Target, a response regulator from Methanothrix sp.: MIQERDEPLAILLAEDDPVWQKMALLMLKKLGHRAECVANGLEALQALEKMNYDMVVMDIQMPIMDGIKATKAIRKRWPTVPKIVVVTACSWYRESSFEAGANEFLIKPIGMEDLRAAIVRIAIE

Starting binder, a 64-residue minibinder: NEEDEEEEDKEIVRMFIKILKERLKKYKKEYEKYKGSSPADALYYKRLAEMEERMIEVAYEYLQ

Backbone model:
């Protein structure tokens, strides 16, 4: 039942805090994945137009375009791939995140095990 | 090599811990500034401080 890290994933991280960006990139690298970051939902959409990602880690509270709006916009163009993991400090976003088309919902702060487990769950589906 | 790269990554995280601790200090200062005058602003900075404290914990766990 060990299926994680069989293949490196291409992961897009949408996060506006530079320290959180770098921490998450380092954690994903240690887990064996390739990750790139953008600072808002609009940049996330632009990145998805340019290349394919297996997974998006989407912060909700971002400037310019928040993660719920971004998730909805992504699903209008890409109904099933990439998989979208929403992250937030606020538990009340859970239902709206899934309604917008997210595949997973995590409460910040997320550590390496949270990321590893989410990746395993996404890879199974 | 891989060991050297891993140590470089850990040094980056140690630097981030310093940054996070400075941000925590600032958020706590803002909390004290508003605690007696603006409950909404005080709550906002209290939540920011609590999130920063938990992020520092995540950073220390990375170093383990």
């Amino acid at each position: 039942m060990i299926q994680e890290r069989d293949e490196p994933l291409a992961i897009l991280l949408a996060e506006d805090d530079p320290v959180w960006q770098k921490m998450a990139l380092l954690m994903l690298k240690k887990l064996g994945h390739r990750a790139e970051c953008v600072a808002n939902g609009l940049e996330a959409l632009q990145a998805l137009e340019k290349m394919n990602y297996d997974m998006v880690v989407m912060d909700i509270q971002m400037p310019i375009m928040d993660g719920i709006k971004a998730t909805k916009a992504i699903r209008k163009r890409w109904p099933t791939v990439p998989k979208i993991v929403v992250v937030t400090a606020c538990s009340w976003y859970r239902e709206s995140s899934f309604e917008a088309g997210a595949n997973e919902f995590l409460i910040k702060p997320i550590g390496m095990e949270d990321l590893r487990a989410a990746i395993v769950r996404i890879a199974i589906e | 090599n891989e060991e050297d790269e891993e140590e470089e990554d850990k040094e980056i995280v140690r630097m981030f811990i310093k940054i996070l601790k400075e941000r925590l200090k600032k958020y706590k200062k803002e909390y004290e500034k508003y605690k007696g005058s603006s409950p909404a602003d005080a709550l906002y900075y209290k939540r920011l401080a609590e999130m920063e404290e938990r992020m520092i914990e995540v950073a220390y766990e990375y170093l383990q």

The site combined a helical surface of the target, including Val19, Trp20, Met23, Leu26 and Met27, with loops bearing Asp17 and Pro109. Two binder helices lay against this largely nonpolar patch, with salt bridges to target Asp17 and Lys29. All structures and binding effects here were computed, not measured, and may be mistaken.

Each candidate added mutations to the template, the best binder up to that point.

## Candidate 1

The mutations p.Arg23Asn and p.Ala59Leu replaced an arginine paired with target Asp17 and an alanine grazing target Met23. Computed binding fell sharply, and no reliable pose emerged. Lost charge pairing or crowding by leucine could have been responsible.

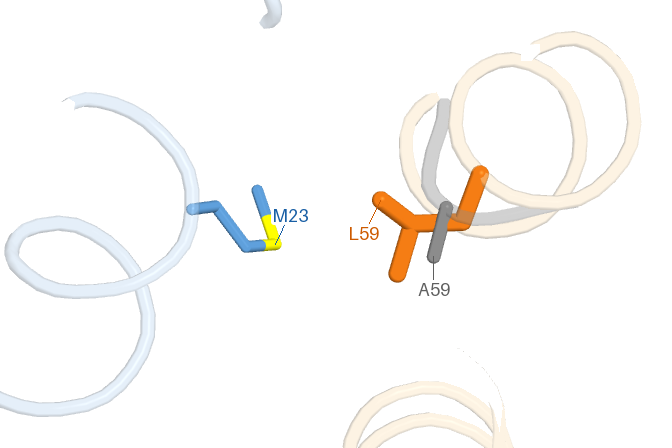
Binder p.Ala59Leu beside target Met23, with the old side chain gray, the new one orange and target residues blue. Dashes in these pictures mark polar contacts in a single prediction; the discussion ignores those that don't recur across predictions.

## Candidate 2

This candidate combined p.Phe16Tyr, p.Leu20Met and p.Ala59Leu. Phe16 had touched target Val19, Lys22 and Met23, Leu20 target Val19, and Ala59, marginally, target Met23. It was predicted to bind far worse. With its placement uncertain, no contacts could explain the drop.

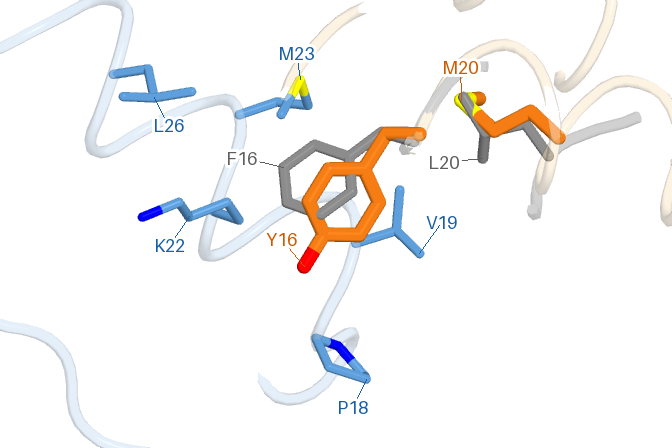
Binder p.Phe16Tyr and p.Leu20Met near target Val19, Lys22 and Met23.

## Candidate 3

Here p.Phe16Tyr altered the ring against target Val19, Lys22 and Met23, while p.Arg23Phe replaced the partner of target Asp17. Computed binding went far down, without a dependable pose. Phenylalanine cannot form a salt bridge, and tyrosine's hydroxyl may have suited nonpolar neighbors poorly.

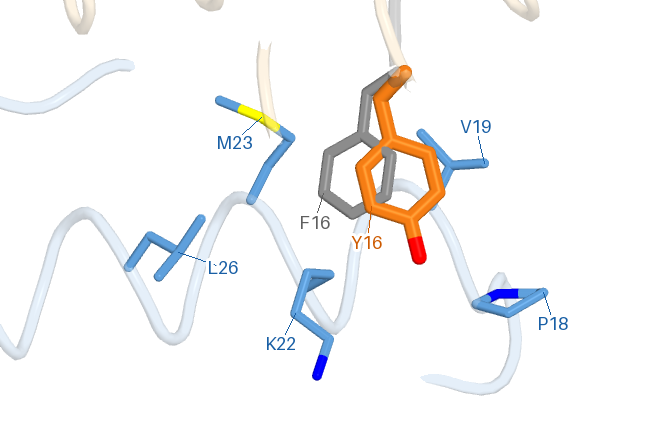
Binder p.Phe16Tyr near target Val19, Lys22 and Met23.

## Candidate 4

Two nonpolar residues grew through p.Leu20Phe and p.Val58Ile. Leu20 had rested on target Val19, and Val58 on target Met27 and Pro109. The candidate was predicted to bind better and became the template.

Phe20 stayed on target Val19, while Ile58 kept valine's contacts and also reached target Ile110 and Gly111. Binder Met55 gained target Pro109. Fuller packing apparently outweighed losing the Arg23 salt bridge and binder Met51's contacts with target Ala89 and Lys108, though neither mutation was tested alone.

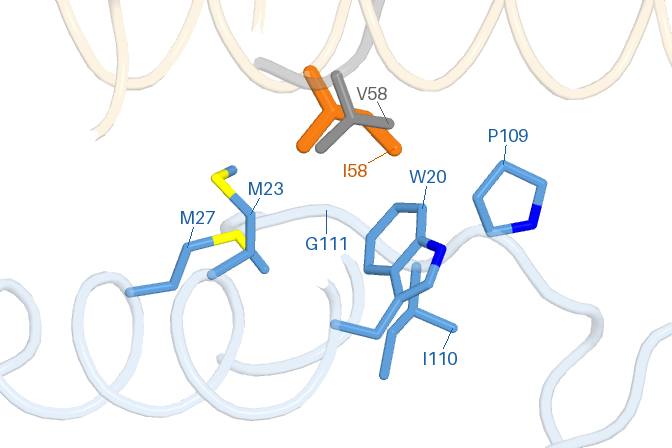
Binder p.Val58Ile among target Met27, Pro109, Ile110 and Gly111.

## Candidate 5

Next came p.Ile12Met, p.Met55Ile and p.Ile58Trp. Ile12 had contacted target Lys22 and Leu26, Met55 target Trp20 and Pro109, and Ile58 target Met27 and the Pro109–Gly111 loop. Computed binding dropped steeply.

Met12 lost target Leu26. Ile55 and Trp58 reached target Met23 and Trp20, respectively, but both left target Pro109. The new shapes may have fitted the loop poorly, despite a restored Arg23 salt bridge.

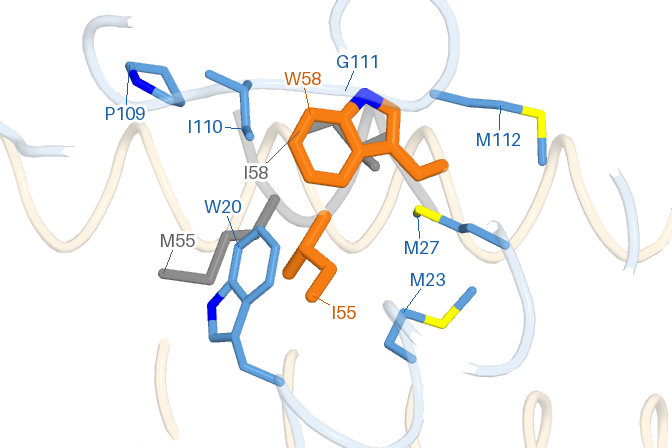
Binder p.Ile58Trp and p.Met55Ile near target Trp20, Met27 and Pro109.

## Candidate 6

Hydroxyl groups came in with p.Phe16Tyr, facing target Val19, Lys22 and Met23, and p.Ile58Thr, facing target Met27 and the Pro109 loop. The result was predicted to bind much worse.

Tyr16 kept the same neighbors, but Thr58 retained only target Met27. Threonine was probably too small and polar to hold the loop, although Tyr16 may have shared the blame.

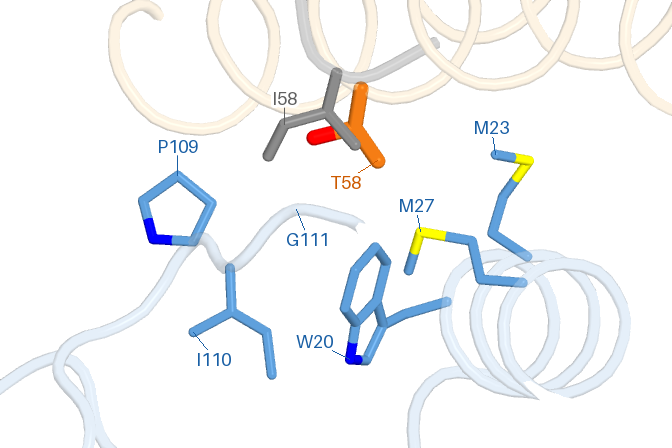
Binder p.Ile58Thr near target Met27 and Pro109.

## Candidate 7

This set comprised p.Phe16Leu, p.Met51Leu and p.Glu52Met. Phe16 had lain on target Val19, Lys22 and Met23, and Met51 on target Pro109, while Glu52 had no lasting target contact. Computed binding went up, and all three were carried forward.

Leu16 kept target Lys22 and Met23 but released Val19, which binder Ile19 and Arg23 now touched. Arg23 also regained its salt bridge. The smaller leucine may have let the first helix settle closer. Leu51 stayed on target Pro109, and Met52 made no persistent contact, leaving their contributions unclear.

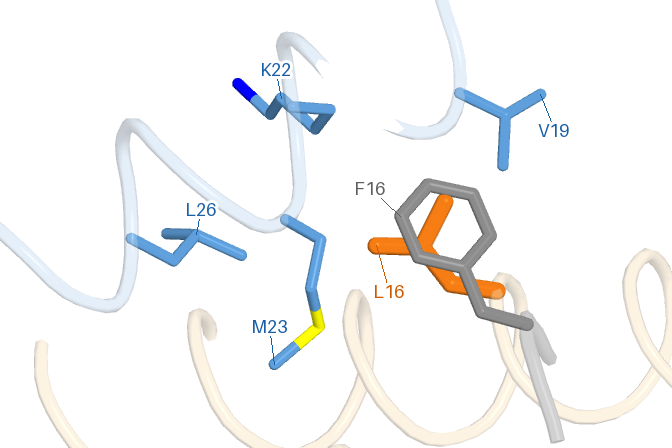
Binder p.Phe16Leu beside target Val19, Lys22 and Met23.

## Candidate 8

The mutations p.Ile19Asn, p.Leu51Lys and p.Ile58Ser changed residues touching, in turn, target Val19, target Pro109, and target Met27, Pro109 and Gly111. A large fall in computed binding followed.

Asn19 and Lys51 kept their neighbors, with Lys51 adding target Ile107. Ser58 traded its packing for a hydrogen bond to the backbone of target Met112, probably poor compensation for lost hydrophobic burial.

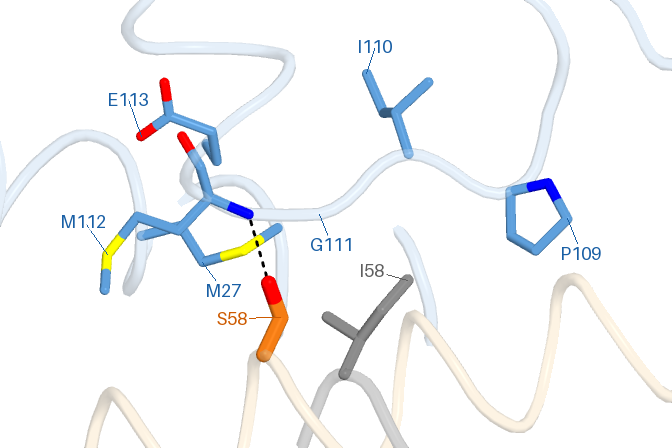
Binder p.Ile58Ser near target Met27, Pro109 and Met112.

## Candidate 9

In the second helix, p.Leu51His and p.Ala59Leu changed contacts with target Pro109 and Met23, respectively. The candidate was predicted to bind far worse and could not be placed reliably. Every Leu59 candidate had ended this way, suggesting limited room there, though histidine's polarity may also have hurt.

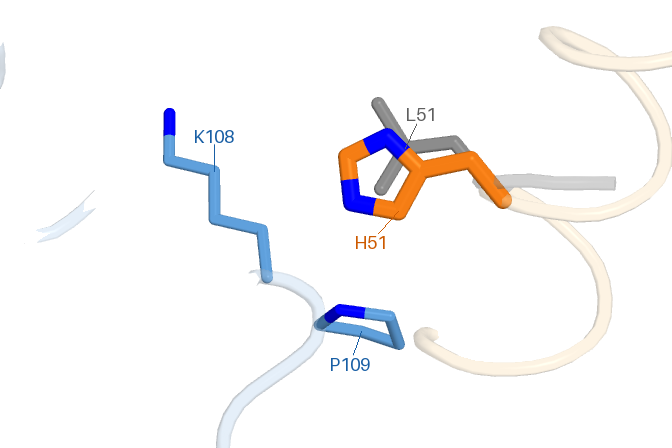
Binder p.Leu51His beside target Lys108 and Pro109.

## Candidate 10

With p.Ile12Tyr and p.Arg23Lys, the changes fell on an isoleucine against target Lys22 and Leu26 and an arginine engaging target Asp17 and Val19. Computed binding declined greatly.

Tyr12 kept only target Lys22, and Lys23 held no stable contact. Positive charge alone seemed insufficient, perhaps because lysine lacks arginine's reach and broad hydrogen-bonding tip.

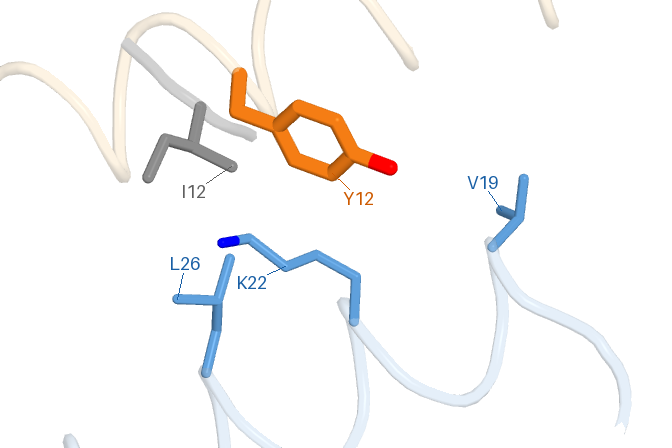
Binder p.Ile12Tyr near target Lys22 and Leu26.

## Candidate 11

This candidate carried p.Ile12Gln, p.Val13Ile and p.Tyr62Met. Ile12 had touched target Lys22 and Leu26, Val13 target Met23, and Tyr62 target Met23, Leu26, Met27 and Lys30. It was predicted to bind worse.

Gln12 and Ile13 only brushed the target. Met62 kept a backbone hydrogen bond to target Lys30 and reached target Met112, but stopped packing against the lysine. Binder Ile58 slipped off target Met27 and Pro109, suggesting a looser fit.

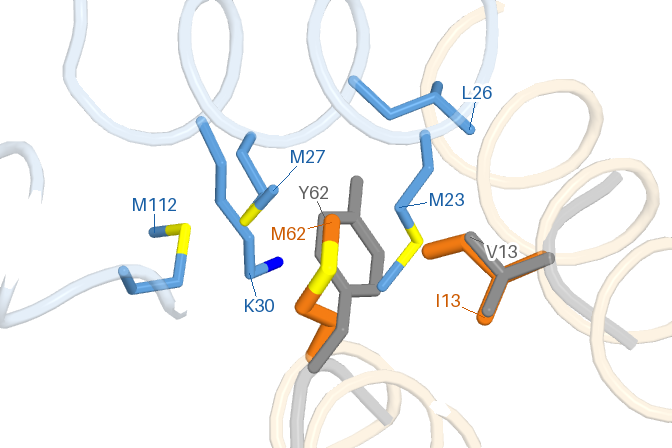
Binder p.Tyr62Met and p.Val13Ile near target Met23, Leu26, Met27 and Lys30.

## Candidate 12

The pair p.Phe20Asn and p.Arg54Ile replaced residues lying on target Val19 and Pro109, respectively. Computed binding went down substantially.

Ile54 remained on the proline, but Asn20 scarcely met the valine, and binder Ala59 lost target Met23. Exchanging a large ring for a small amide was the likelier cause, although isoleucine's branching could also have mattered.

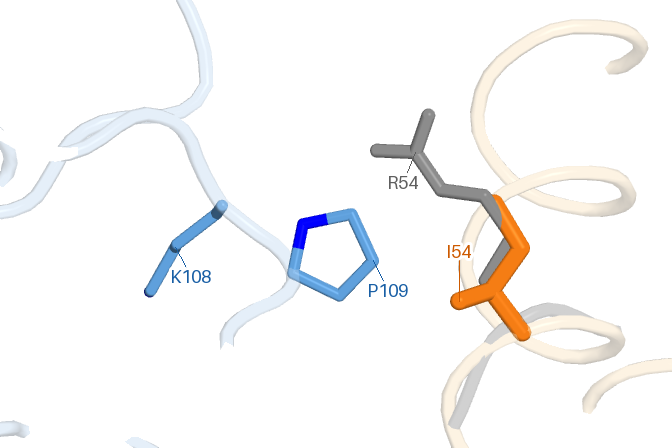
Binder p.Arg54Ile beside target Lys108 and Pro109.

## Candidate 13

Both p.Leu51Met, a return to the starting residue, and p.Arg54Leu affected contacts with target Pro109. Predicted to bind better, this candidate became the template.

Both new residues stayed on the proline, and Met51 added target Lys108. Binder Phe20 and Ile58 gained target Trp20. Methionine's reach and the removal of a positive charge near target Lys108 may have allowed closer packing, but their effects were not separated.

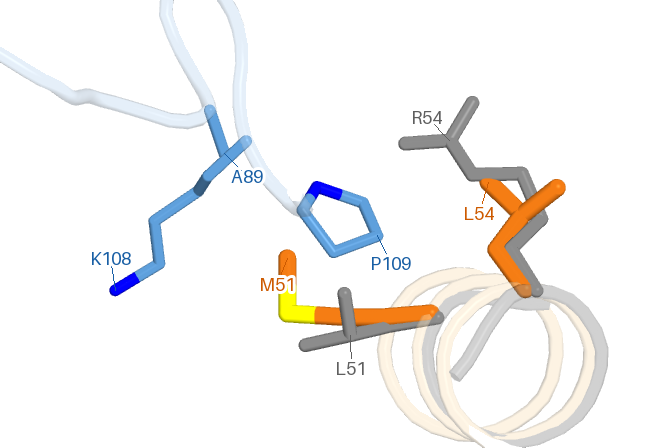
Binder p.Leu51Met and p.Arg54Leu near target Ala89, Lys108 and Pro109.

## Candidate 14

Two small residues against target Met23 changed through p.Val13Ile and p.Ala59Ser. Computed binding fell a long way.

Ile13 added target Leu26, but Ser59 hardly reached target Met23, and the recent contacts with target Trp20 and Lys108 disappeared. Extra bulk or a hydroxyl beside the methionine may have shifted the binder.

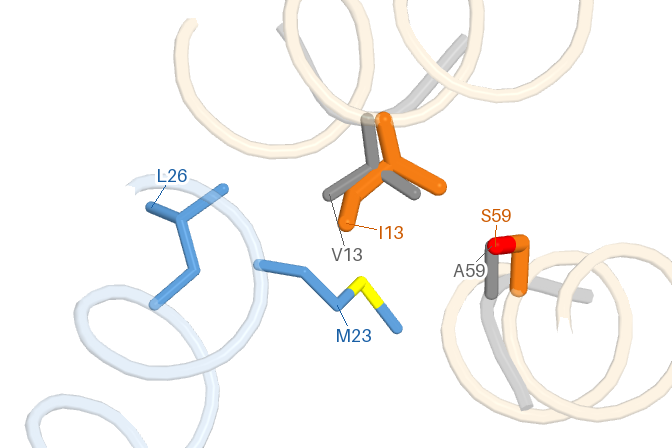
Binder p.Val13Ile and p.Ala59Ser near target Met23 and Leu26.

## Candidate 15

Glutamines entered through p.Ile12Gln, facing target Lys22 and Leu26, and p.Arg23Gln, facing target Asp17 and Val19. This binder was predicted to bind far worse.

Gln12 retained only target Leu26, and Gln23 had no steady partner. Binder Phe20 and Ile58 lost target Trp20, although binder Met51 reached it. Weaker packing and the missing salt bridge probably both contributed.

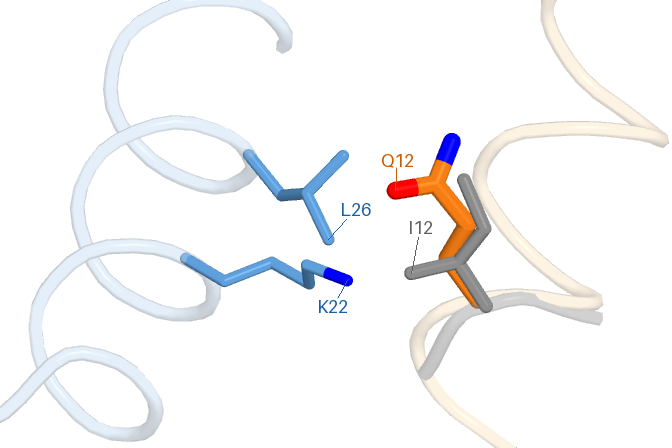
Binder p.Ile12Gln beside target Lys22 and Leu26.

## Candidate 16

The mutations were p.Ile12Ala, p.Leu16His and p.Leu54Met. Ile12 had contacted target Lys22 and Leu26, Leu16 target Lys22 and Met23, and Leu54 target Pro109. Computed binding dropped heavily, and the pose was uncertain. Alanine and histidine may have weakened the first helix's nonpolar face.

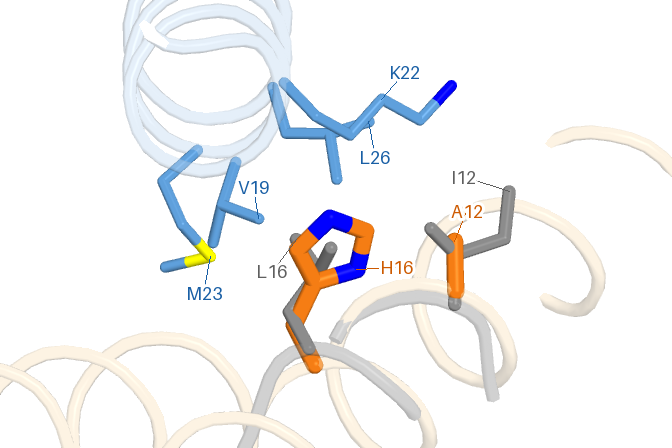
Binder p.Leu16His and p.Ile12Ala near target Lys22, Met23 and Leu26.

## Final design

Candidate 13 was the best overall: NEEDEEEEDKEIVRMLIKIFKERLKKYKKEYEKYKGSSPADALYYKRLAEMMELMIEIAYEYLQ

It differed from the start by p.Phe16Leu, p.Leu20Phe, p.Glu52Met, p.Arg54Leu and p.Val58Ile, and was predicted to bind far better, with a confidently modelled interface.

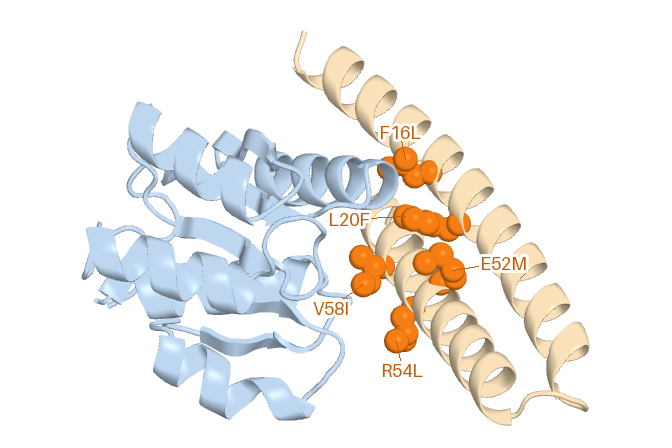
The final complex, with the target pale blue, the binder pale orange and side chains differing from the start as orange spheres.

## What the predictions favored

Because mutations came in groups, individual preferences remained inferences. On the binder's first helix, the predictions favored nonpolar Ile12, Val13, Leu16, Ile19 and Phe20 over the target's Val19–Leu26 surface, and Arg23 opposite target Asp17. Binder Glu5 and Asp9, never varied, paired with target Lys29.

On the second helix, they favored binder Met51, Leu54 and Met55 around target Pro109, with medium-sized, nonpolar Ile58 spanning target Trp20, Met27 and the loop. Small Ala59 suited target Met23, and aromatic Tyr62 covered the target from Met23 to Lys30.

The predictions argued against polar substitutions on this packing face, tryptophan at binder position 58, anything larger than alanine at 59, and replacing binder Ile12 or Arg23, even with lysine for the latter.